User: How does this 88-residue minibinder sit on its target, a plasmid stabilization protein from Cytophagales?

Target: MRVIYTDQSIDSLEEALEFVVEKQKLSPEQASSLKSSLLDRADSLVINPLKGQQEEYLKDLKEGHRRIIEGHFKIIYKIENEAVYITDFFNSRQSPAKMKG

Starting design: EVYERATPEQYKENEKKIKEFLKETKKKFKEIEEKKEKTEKDKEFLKEQTKYARRLLRRVAFDLAKEDQKEFFVQLFALIKKGEKLLQ

Predicted complex (target, then binder):
Amino acid sequence: MRVIYTDQSIDSLEEALEFVVEKQKLSPEQASSLKSSLLDRADSLVINPLKGQQEEYLKDLKEGHRRIIEGHFKIIYKIENEAVYITDFFNSRQSPAKMKG
Amino acid sequence: EVYERATPEQYKENEKKIKEFLKETKKKFKEIEEKKEKTEKDKEFLKEQTKYARRLLRRVAFDLAKEDQKEFFVQLFALIKKGEKLLQ
């Protein structure tokens, strides 16, 4: 089982990192550590891909999106072709309508 | 486009490429900074290299061993900010 990150998920992650550096005044070192923690958390899905709960806000897509939580983020993913696809790093403090699957 | 962590065999080659890019690009940005006036060729170089540095920053967590990621993230971040400042 592999973990694969979509371009969309990395876009979301980079936007979140830019926000914490610019608006919340985290250092680049802290931003790097946050990125590493989120990616490590997502990578752990290779061991147990089914541990995340179904993501209610995306169920209308009917693609089986699940989520796990790390800090203020939902890590949104789906299982396809025997791989875990990470589709979003969603900040839970944003509108659910911005969540991407 | 999709992203996946590199294999351990790939880490050393990837690190070498980023180190070489950082070394050469820091030197050239400093040379441009020290000029009285920037040419249009200088501005194009700043734009292209800052864009490439952003692409590398995006991939640091995938292309490098964990113990190296913070160091290269910080260096690429600083280079991007320097390029942006010089383009102002």
């Amino acid at each position: 089982m592999r973990v694969i990150y979509t371009d969309q998920s990395i876009d979301s992650l980079e936007e979140a990192l830019e926000f914490v550096v610019e608006k919340q005044k985290l250092s680049p070192e802290q931003a790097s550590s946050l990125k590493s923690s989120l990616l490590d958390r997502a990578d752990s899905l290779v061991i147990n891909p089914l541990k995340g709960q179904q993501e209610e806000y995306l169920k209308d897509l009917k693609e089986g999106h699940r989520r796990i939580i790390e800090g203020h983020f939902k890590i949104i993913y789906k299982i396809e072709n025997e791989a875990v696809y990470i589709t979003d790093f969603f900040n839970s403090r944003q509108s659910p309508a911005k969540m991407k699957g | 486009e999709v992203y996946e962590r590199a294999t351990p065999e790939q880490y050393k080659e990837n690190e070498k490429k980023i180190k070489e890019f950082l070394k050469e690009t820091k030197k050239k940005f400093k040379e441009i900074e020290e000029k009285k006036e920037k040419t249009e060729k200088d501005k194009e170089f700043l734009k292209e290299q800052t864009k490439y540095a952003r692409r590398l920053l995006r991939r640091v967590a995938f292309d490098l061993a964990k113990e190296d990621q913070k160091e290269f993230f910080v260096q690429l971040f600083a280079l991007i900010k320097k390029g942006e400042k010089l383009l102002q």

Reply: All structures and binding outcomes here are computed, and none has been measured. The binder's opening loop forms backbone hydrogen bonds with target Tyr5 and Asp7. Arg58, on the binder's second helix, makes salt bridges with target Asp7, Asp11 and Glu14, while Phe62, in the following loop, rests against target Tyr5, Ile10 and Leu39. The binder's third helix lays Phe73, Val74 and Phe77 across a helical target surface that includes Val21, Pro28 and Ala31. This design is the first template, the best so far against which a step is judged.

User: The first step puts glutamine in place of Glu1 and methionine in place of both Phe77 and Lys81. True or false: variant and template bind about equally?

Reply: False; the variant is predicted to bind worse. Gln1 keeps the backbone bond to target Asp7 and removes a like-charge pairing. However, Met77 reaches only target Pro28, where phenylalanine also met Val21, and position 81 loses its salt bridge to target Glu22. No single replacement can be blamed, and none is kept.

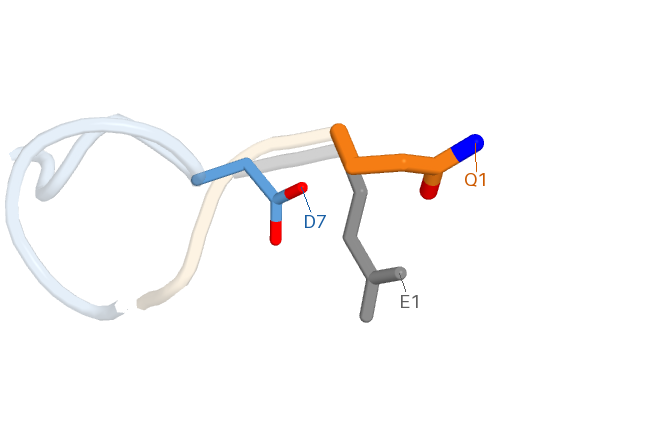
Glutamine in place of Glu1 near target Asp7, with the old side chain gray, the new one orange and target residues blue. Each close-up shows one of several predicted models, with close polar atoms joined by dashes; the text follows the consensus of the predictions, so the two can differ.

User: Consider glutamine in place of Glu1, valine in place of Tyr3 and methionine in place of Phe77. Does that raise, lower or preserve binding?

Reply: It raises predicted binding, and this becomes the template. Val3 gives up tyrosine's hydrogen bond to target Asp7 but still lies against Asp7 and Ile10, its backbone paired with Tyr5. Met77 touches both target Val21 and Pro28. Elsewhere, binder Arg54 gains a salt bridge to target Glu18, and binder Phe73 reaches target Leu17 and Lys35. The helices may be better seated, though the credit belongs to the combination.

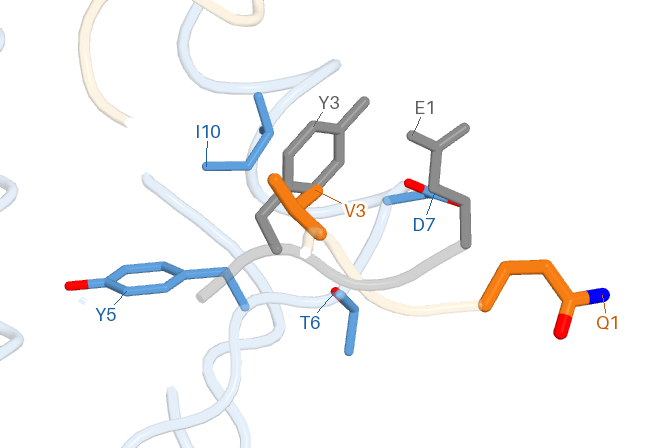
Valine in place of Tyr3 and glutamine in place of Glu1, with target Tyr5, Asp7 and Ile10.

User: Do aspartate in place of Ala61 and glutamate in place of Met77 make a weaker binder?

Reply: Yes, far weaker in the prediction, which finds no reliable bound arrangement. Ala61 only grazes target Lys35 and Leu39, while Met77 covers target Val21 and Pro28. Burying acids beside nonpolar side chains is probably costly, but either replacement could be responsible.

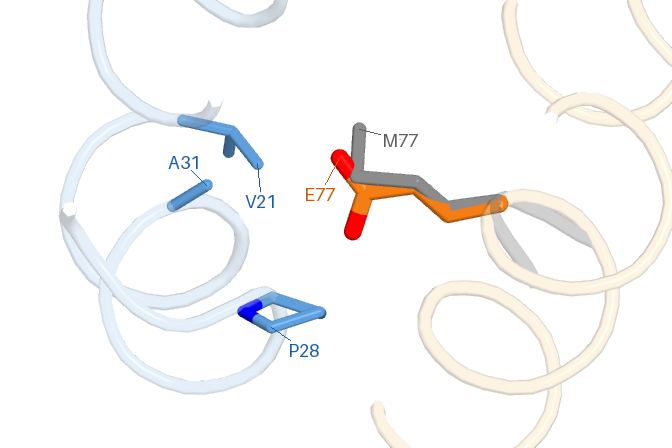
Glutamate in place of Met77, overlaid on the template's pose, with target Val21, Pro28 and Ala31.

User: With alanine in place of Val3 and histidine in place of Phe73, is the binder less sticky?

Reply: Yes, it is expected to be much less sticky, and it cannot be placed with confidence. In the template, Val3 contacts target Asp7 and Ile10, and Phe73 nestles among target Leu17, Ala31, Ser32 and Lys35. Alanine is smaller and histidine more polar, so both patches may lose hydrophobic packing.

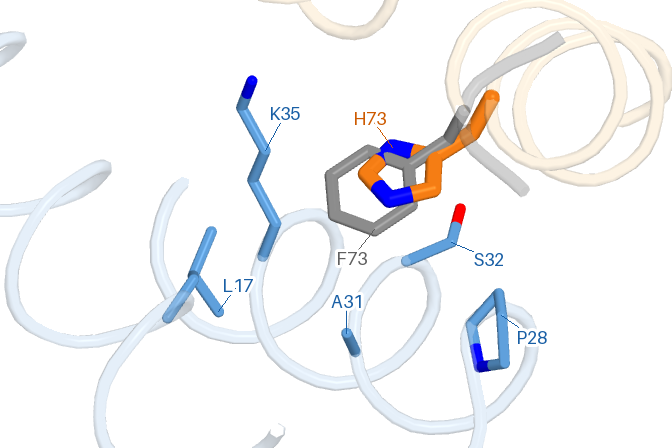
Histidine in place of Phe73, with target Leu17, Ala31, Ser32 and Lys35.

User: True or false: methionine in place of Gln1 and lysine in place of Val3 leave binding about equal?

Reply: False; modelled binding is far worse. Both backbone bonds survive, but Lys3 touches only Ile10 of valine's two target packing partners, and binder Arg58 loses its hydrogen bond and salt bridge to target Asp7. The longer side chains may disturb that corner of the interface.

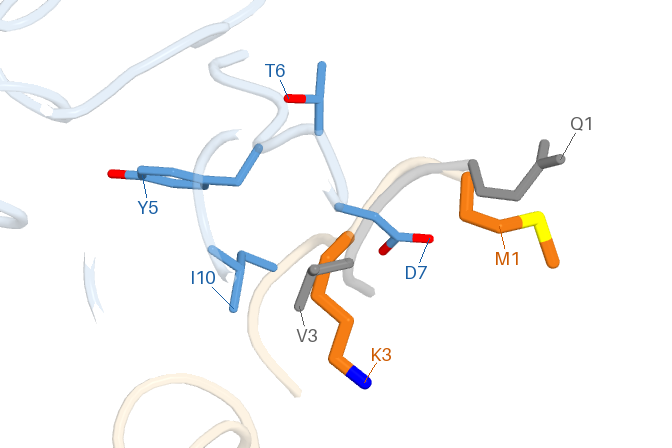
Lysine in place of Val3 and methionine in place of Gln1, with target Tyr5, Asp7 and Ile10.

User: Consider methionine in place of Gln1 with lysine in place of Phe73. Does binding rise, fall or hold?

Reply: It is predicted to fall sharply, with no convincing complex. Gln1 bonds to target Asp7 through its backbone, which methionine can also do. Lysine brings a charge where the ring meets target Leu17 and the positive Lys35, a plausible mismatch, although Met1 also appears in the previous loss.

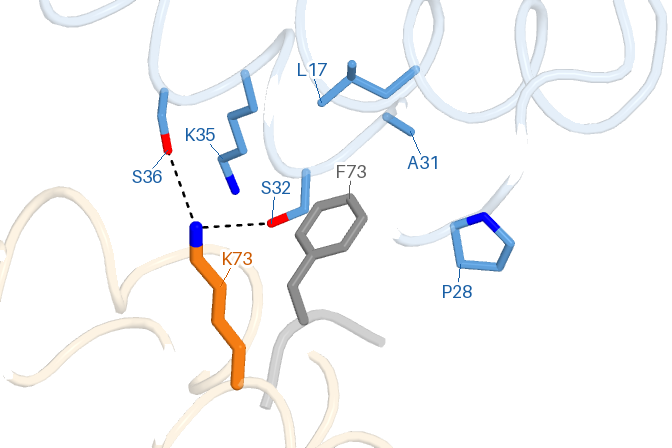
Lysine in place of Phe73, with target Leu17, Ala31, Ser32 and Lys35.

User: Does leucine in place of Val2, together with lysine in place of Phe73, weaken the binder?

Reply: Yes, greatly, by the computation, and again its position is uncertain. Val2 leans on target Ile4, and leucine preserves that nonpolar character. Every step removing Phe73 has fared badly, which suggests the ring matters, though none changes it alone.

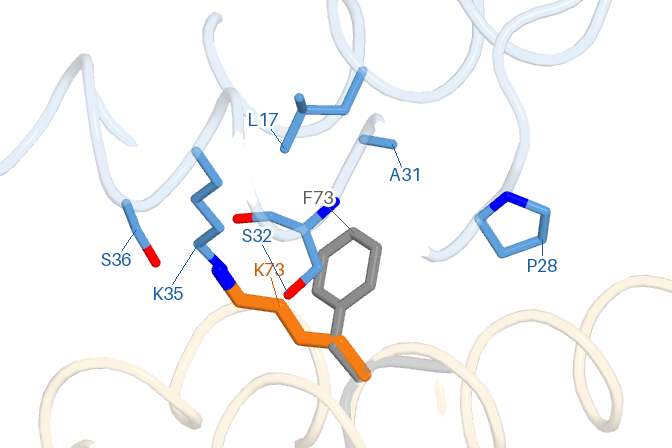
Lysine in place of Phe73, overlaid on the template's pose, with target Leu17, Ala31 and Lys35.

User: Is the binder less sticky with valine in place of Leu57, glutamate in place of Arg58 and tyrosine in place of Phe62?

Reply: Yes, far less sticky as modelled, with no dependable pose. Leu57 offers a backbone bond to target Lys35, Arg58 pairs with target Asp7 and Asp11, and Phe62 covers target Tyr5, Ile10 and Leu39. Reversing the charge beside two acids is a likely cause, but valine's poorer fit to helices and tyrosine's hydroxyl could contribute.

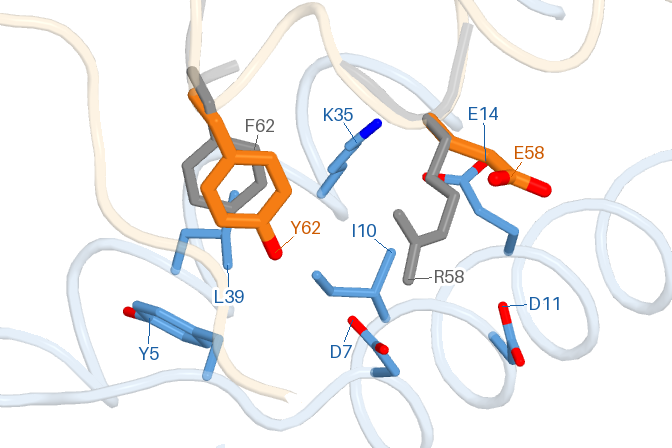
Tyrosine in place of Phe62 and glutamate in place of Arg58, with target Tyr5, Asp7, Ile10 and Asp11.

User: True or false: with glycine in place of Arg5, lysine in place of Arg54 and leucine in place of Ala61, binding matches the template's?

Reply: False; it is computed to be far worse, and no trustworthy arrangement emerges. The template's Arg5 and Arg54 form salt bridges with target Asp43 and Glu18 respectively. Glycine cannot make the first, lysine may alter the second, and leucine could crowd target Lys35 and Leu39, which alanine merely brushes.

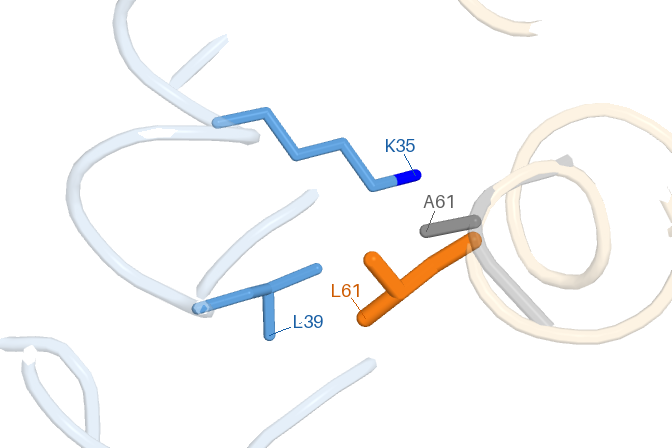
Leucine in place of Ala61, overlaid on the template's pose, with target Lys35 and Leu39.

User: Consider glutamate in place of Ala78 and lysine in place of Glu84. Is binding raised, lowered or preserved?

Reply: Raised, in the prediction, and both join the template. Glu84 sits near two like charges, target Glu18 and Glu22, whereas Lys84 forms salt bridges with both. Glu78 adds a contact with target Pro28 that alanine lacks, though it lies close to the acidic target Glu29. Turning repulsion into attraction is the likelier benefit, but this step does not separate the two.

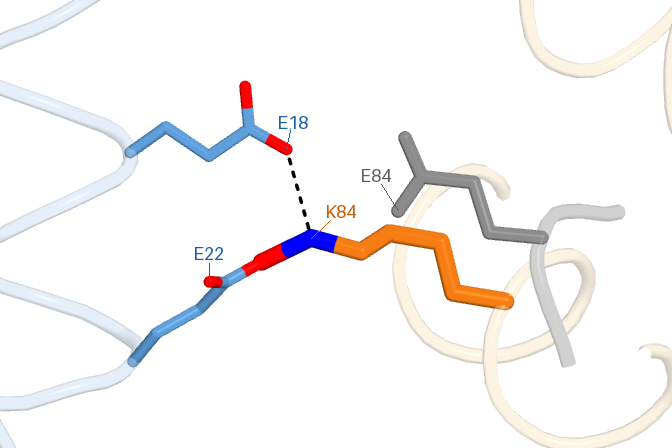
Lysine in place of Glu84, with target Glu18 and Glu22.

User: Would aspartate in place of Arg58 and proline in place of Ile80 give a weaker binder?

Reply: Yes, a far weaker one is predicted, with no clear docking position. Aspartate would face target Asp7 and Asp11, arginine's salt-bridge partners. Ile80 hardly reaches target Glu18, but proline could kink the binder's third helix. Either might be enough.

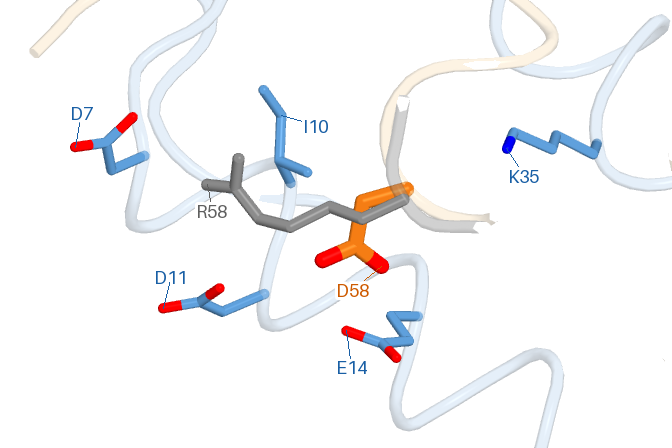
Aspartate in place of Arg58, with target Asp7, Ile10, Asp11 and Glu14.

User: With isoleucine in place of Lys70, does the binder become less sticky?

Reply: Yes, much less sticky in the model. Both side chains touch target Glu29, so the local contact does not explain it. Farther off, some contacts form, but binder Phe73 loses target Leu17 and Lys35, and binder Lys84 loses target Glu22. The third helix may have shifted.

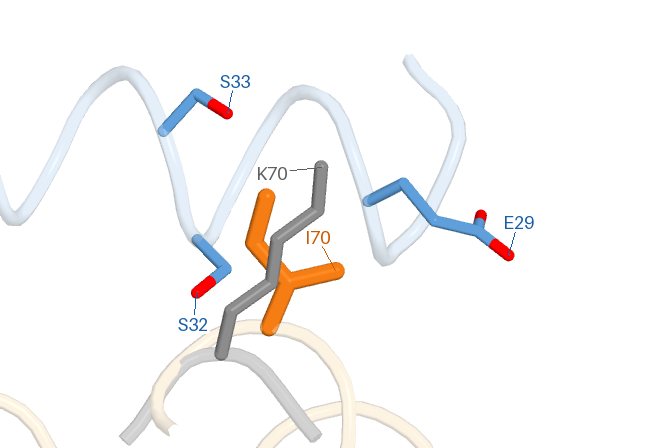
Isoleucine in place of Lys70, with target Glu29, Ser32 and Ser33.

User: True or false: tyrosine in place of Arg54 and valine in place of Met77 give about equal binding?

Reply: False; the variant is expected to bind far worse. The salt bridge to target Glu18 disappears, and Tyr54 finds no lasting partner. Val77 still meets target Pro28, but binder Phe73 again parts from target Leu17 and Lys35. Both the lost charge and the shorter, branched side chain may matter.

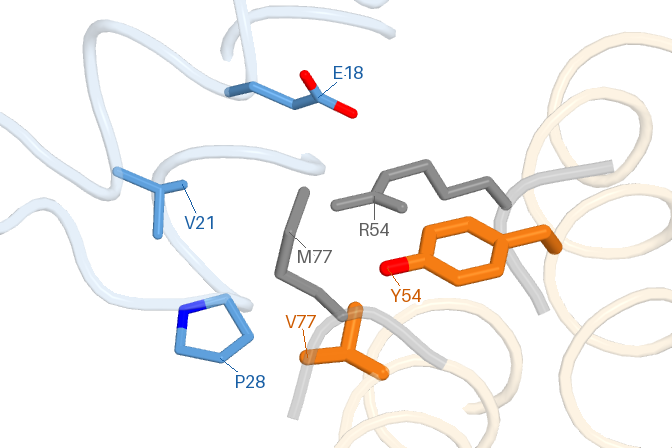
Valine in place of Met77 and tyrosine in place of Arg54, with target Glu18, Val21 and Pro28.

User: Consider glutamine in place of Glu78. Does it raise, lower or preserve binding?

Reply: It roughly preserves predicted binding, so the template keeps Glu78. Glutamine removes the like charge near target Glu29 but only skims target Pro28. These effects may cancel, or both may be small.

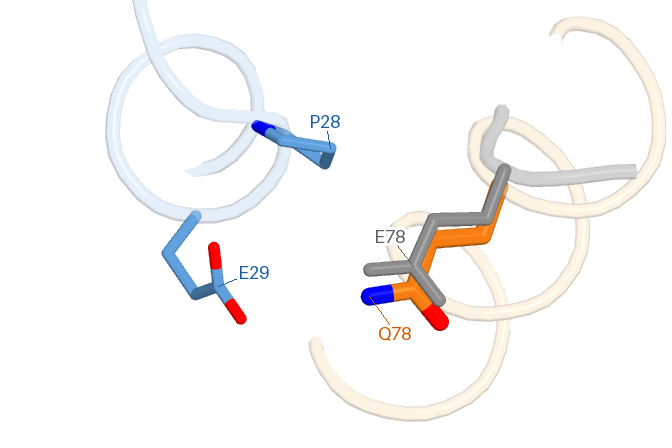
Glutamine in place of Glu78, with target Pro28 and Glu29.

User: Do leucine in place of Val2 and methionine in place of Lys84 weaken the binder?

Reply: Yes, computed binding is far weaker. Leu2 adds target Thr6 and Tyr85 to valine's contact with Ile4, but Met84 gives up both salt bridges to target Glu18 and Glu22 and makes no stable contact. That supports a role for lysine's charge, without clearing leucine.

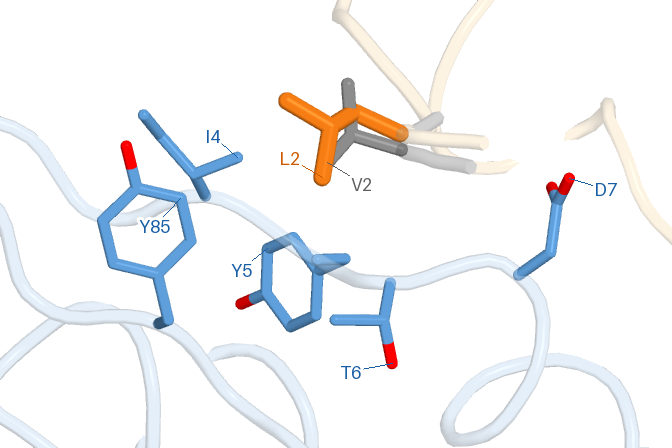
Leucine in place of Val2, with target Ile4, Thr6 and Tyr85.

User: Is the binder less sticky with isoleucine in place of Arg5 and tyrosine in place of Phe62?

Reply: Yes, far less, according to a prediction that cannot settle on a bound position. Isoleucine cannot reproduce arginine's salt bridge to target Asp43, and tyrosine may bury a hydroxyl where phenylalanine meets target Tyr5 and Ile10. Their shares of the loss are unknown.

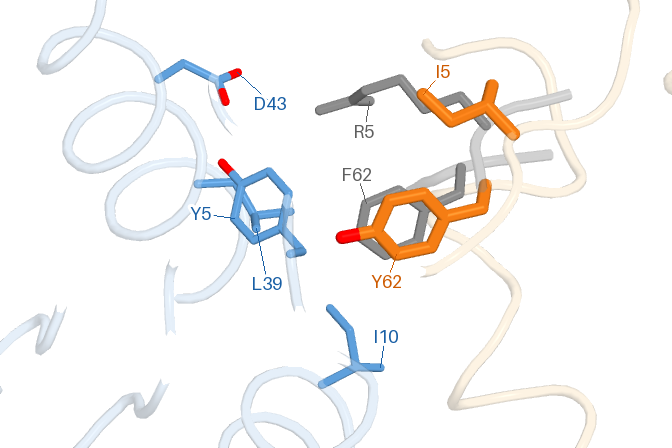
Tyrosine in place of Phe62 and isoleucine in place of Arg5, with target Tyr5, Ile10 and Asp43.

User: True or false: with tryptophan in place of Arg58, variant and template bind about equally?

Reply: False; predicted binding is far worse, with no credible complex. Arginine bridges to target Asp7 and Asp11, bonds to the Asp7 backbone and lies along Ile10 and Glu14. This lone replacement isolates its importance, probably because a bulky neutral ring cannot satisfy that acidic cluster.

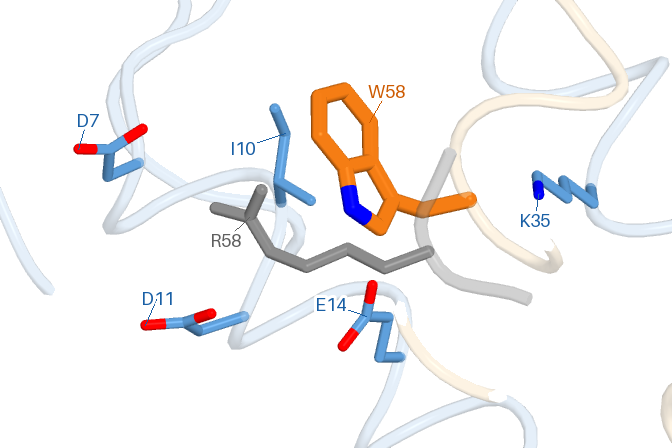
Tryptophan in place of Arg58, with target Asp7, Ile10, Asp11 and Glu14.

User: Consider methionine in place of Lys81. Does binding rise, fall or hold?

Reply: It is predicted to rise, and the replacement is kept. In this template Lys81 has no persistent partner, whereas Met81 settles against target Glu18, Val21 and Glu22, and binder Met77 also gains target Glu18. The same replacement is part of the losing first step, but there it removes a salt bridge to target Glu22. With binder Lys84 now pairing with that acid, position 81 may be free to supply packing.

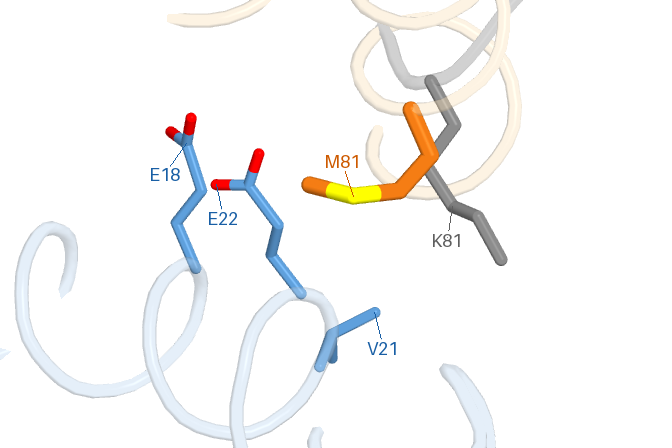
Methionine in place of Lys81, with target Glu18, Val21 and Glu22.

User: Which design is best overall, and what does this target want from a binder?

Reply: The best carries Gln1, Val3, Met77, Glu78, Met81 and Lys84. It has a confidently modelled interface and is predicted to bind far better than the start.

Final design: QVVERATPEQYKENEKKIKEFLKETKKKFKEIEEKKEKTEKDKEFLKEQTKYARRLLRRVAFDLAKEDQKEFFVQLMELIMKGKKLLQ

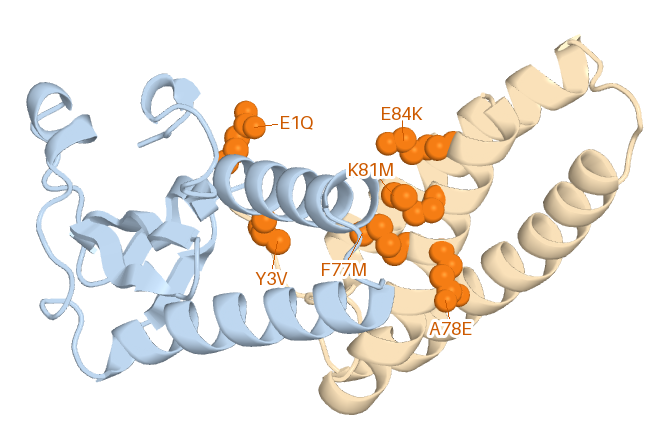
The whole final complex, target pale blue and binder pale orange, with side chains that differ from the start as orange spheres.

The predictions favor positive side chains facing the target's acids. The clearest case is binder Arg58 at target Asp7 and Asp11. Combined replacements also support Lys84 at target Glu18 and Glu22, and Arg54 at target Glu18.

They also favor nonpolar packing around those charges: compact valines at binder positions 2 and 3 along the target's strand, Phe62 on target Tyr5 and Ile10, Phe73 against target Leu17 and Ala31, and flexible methionines at 77 and 81 around target Val21. Met81 helps in a design that already has Lys84. Binder position 78 accepts glutamate or glutamine, while position 70 strongly prefers lysine to isoleucine despite its modest contact.

The predictions argue against an acid or tryptophan at binder position 58. Less certainly, since these changes come with others, they argue against polar or charged residues at 73 and 77, alanine or lysine at 3, tyrosine at 62, larger residues at 61, removing Arg5, and proline within the third helix.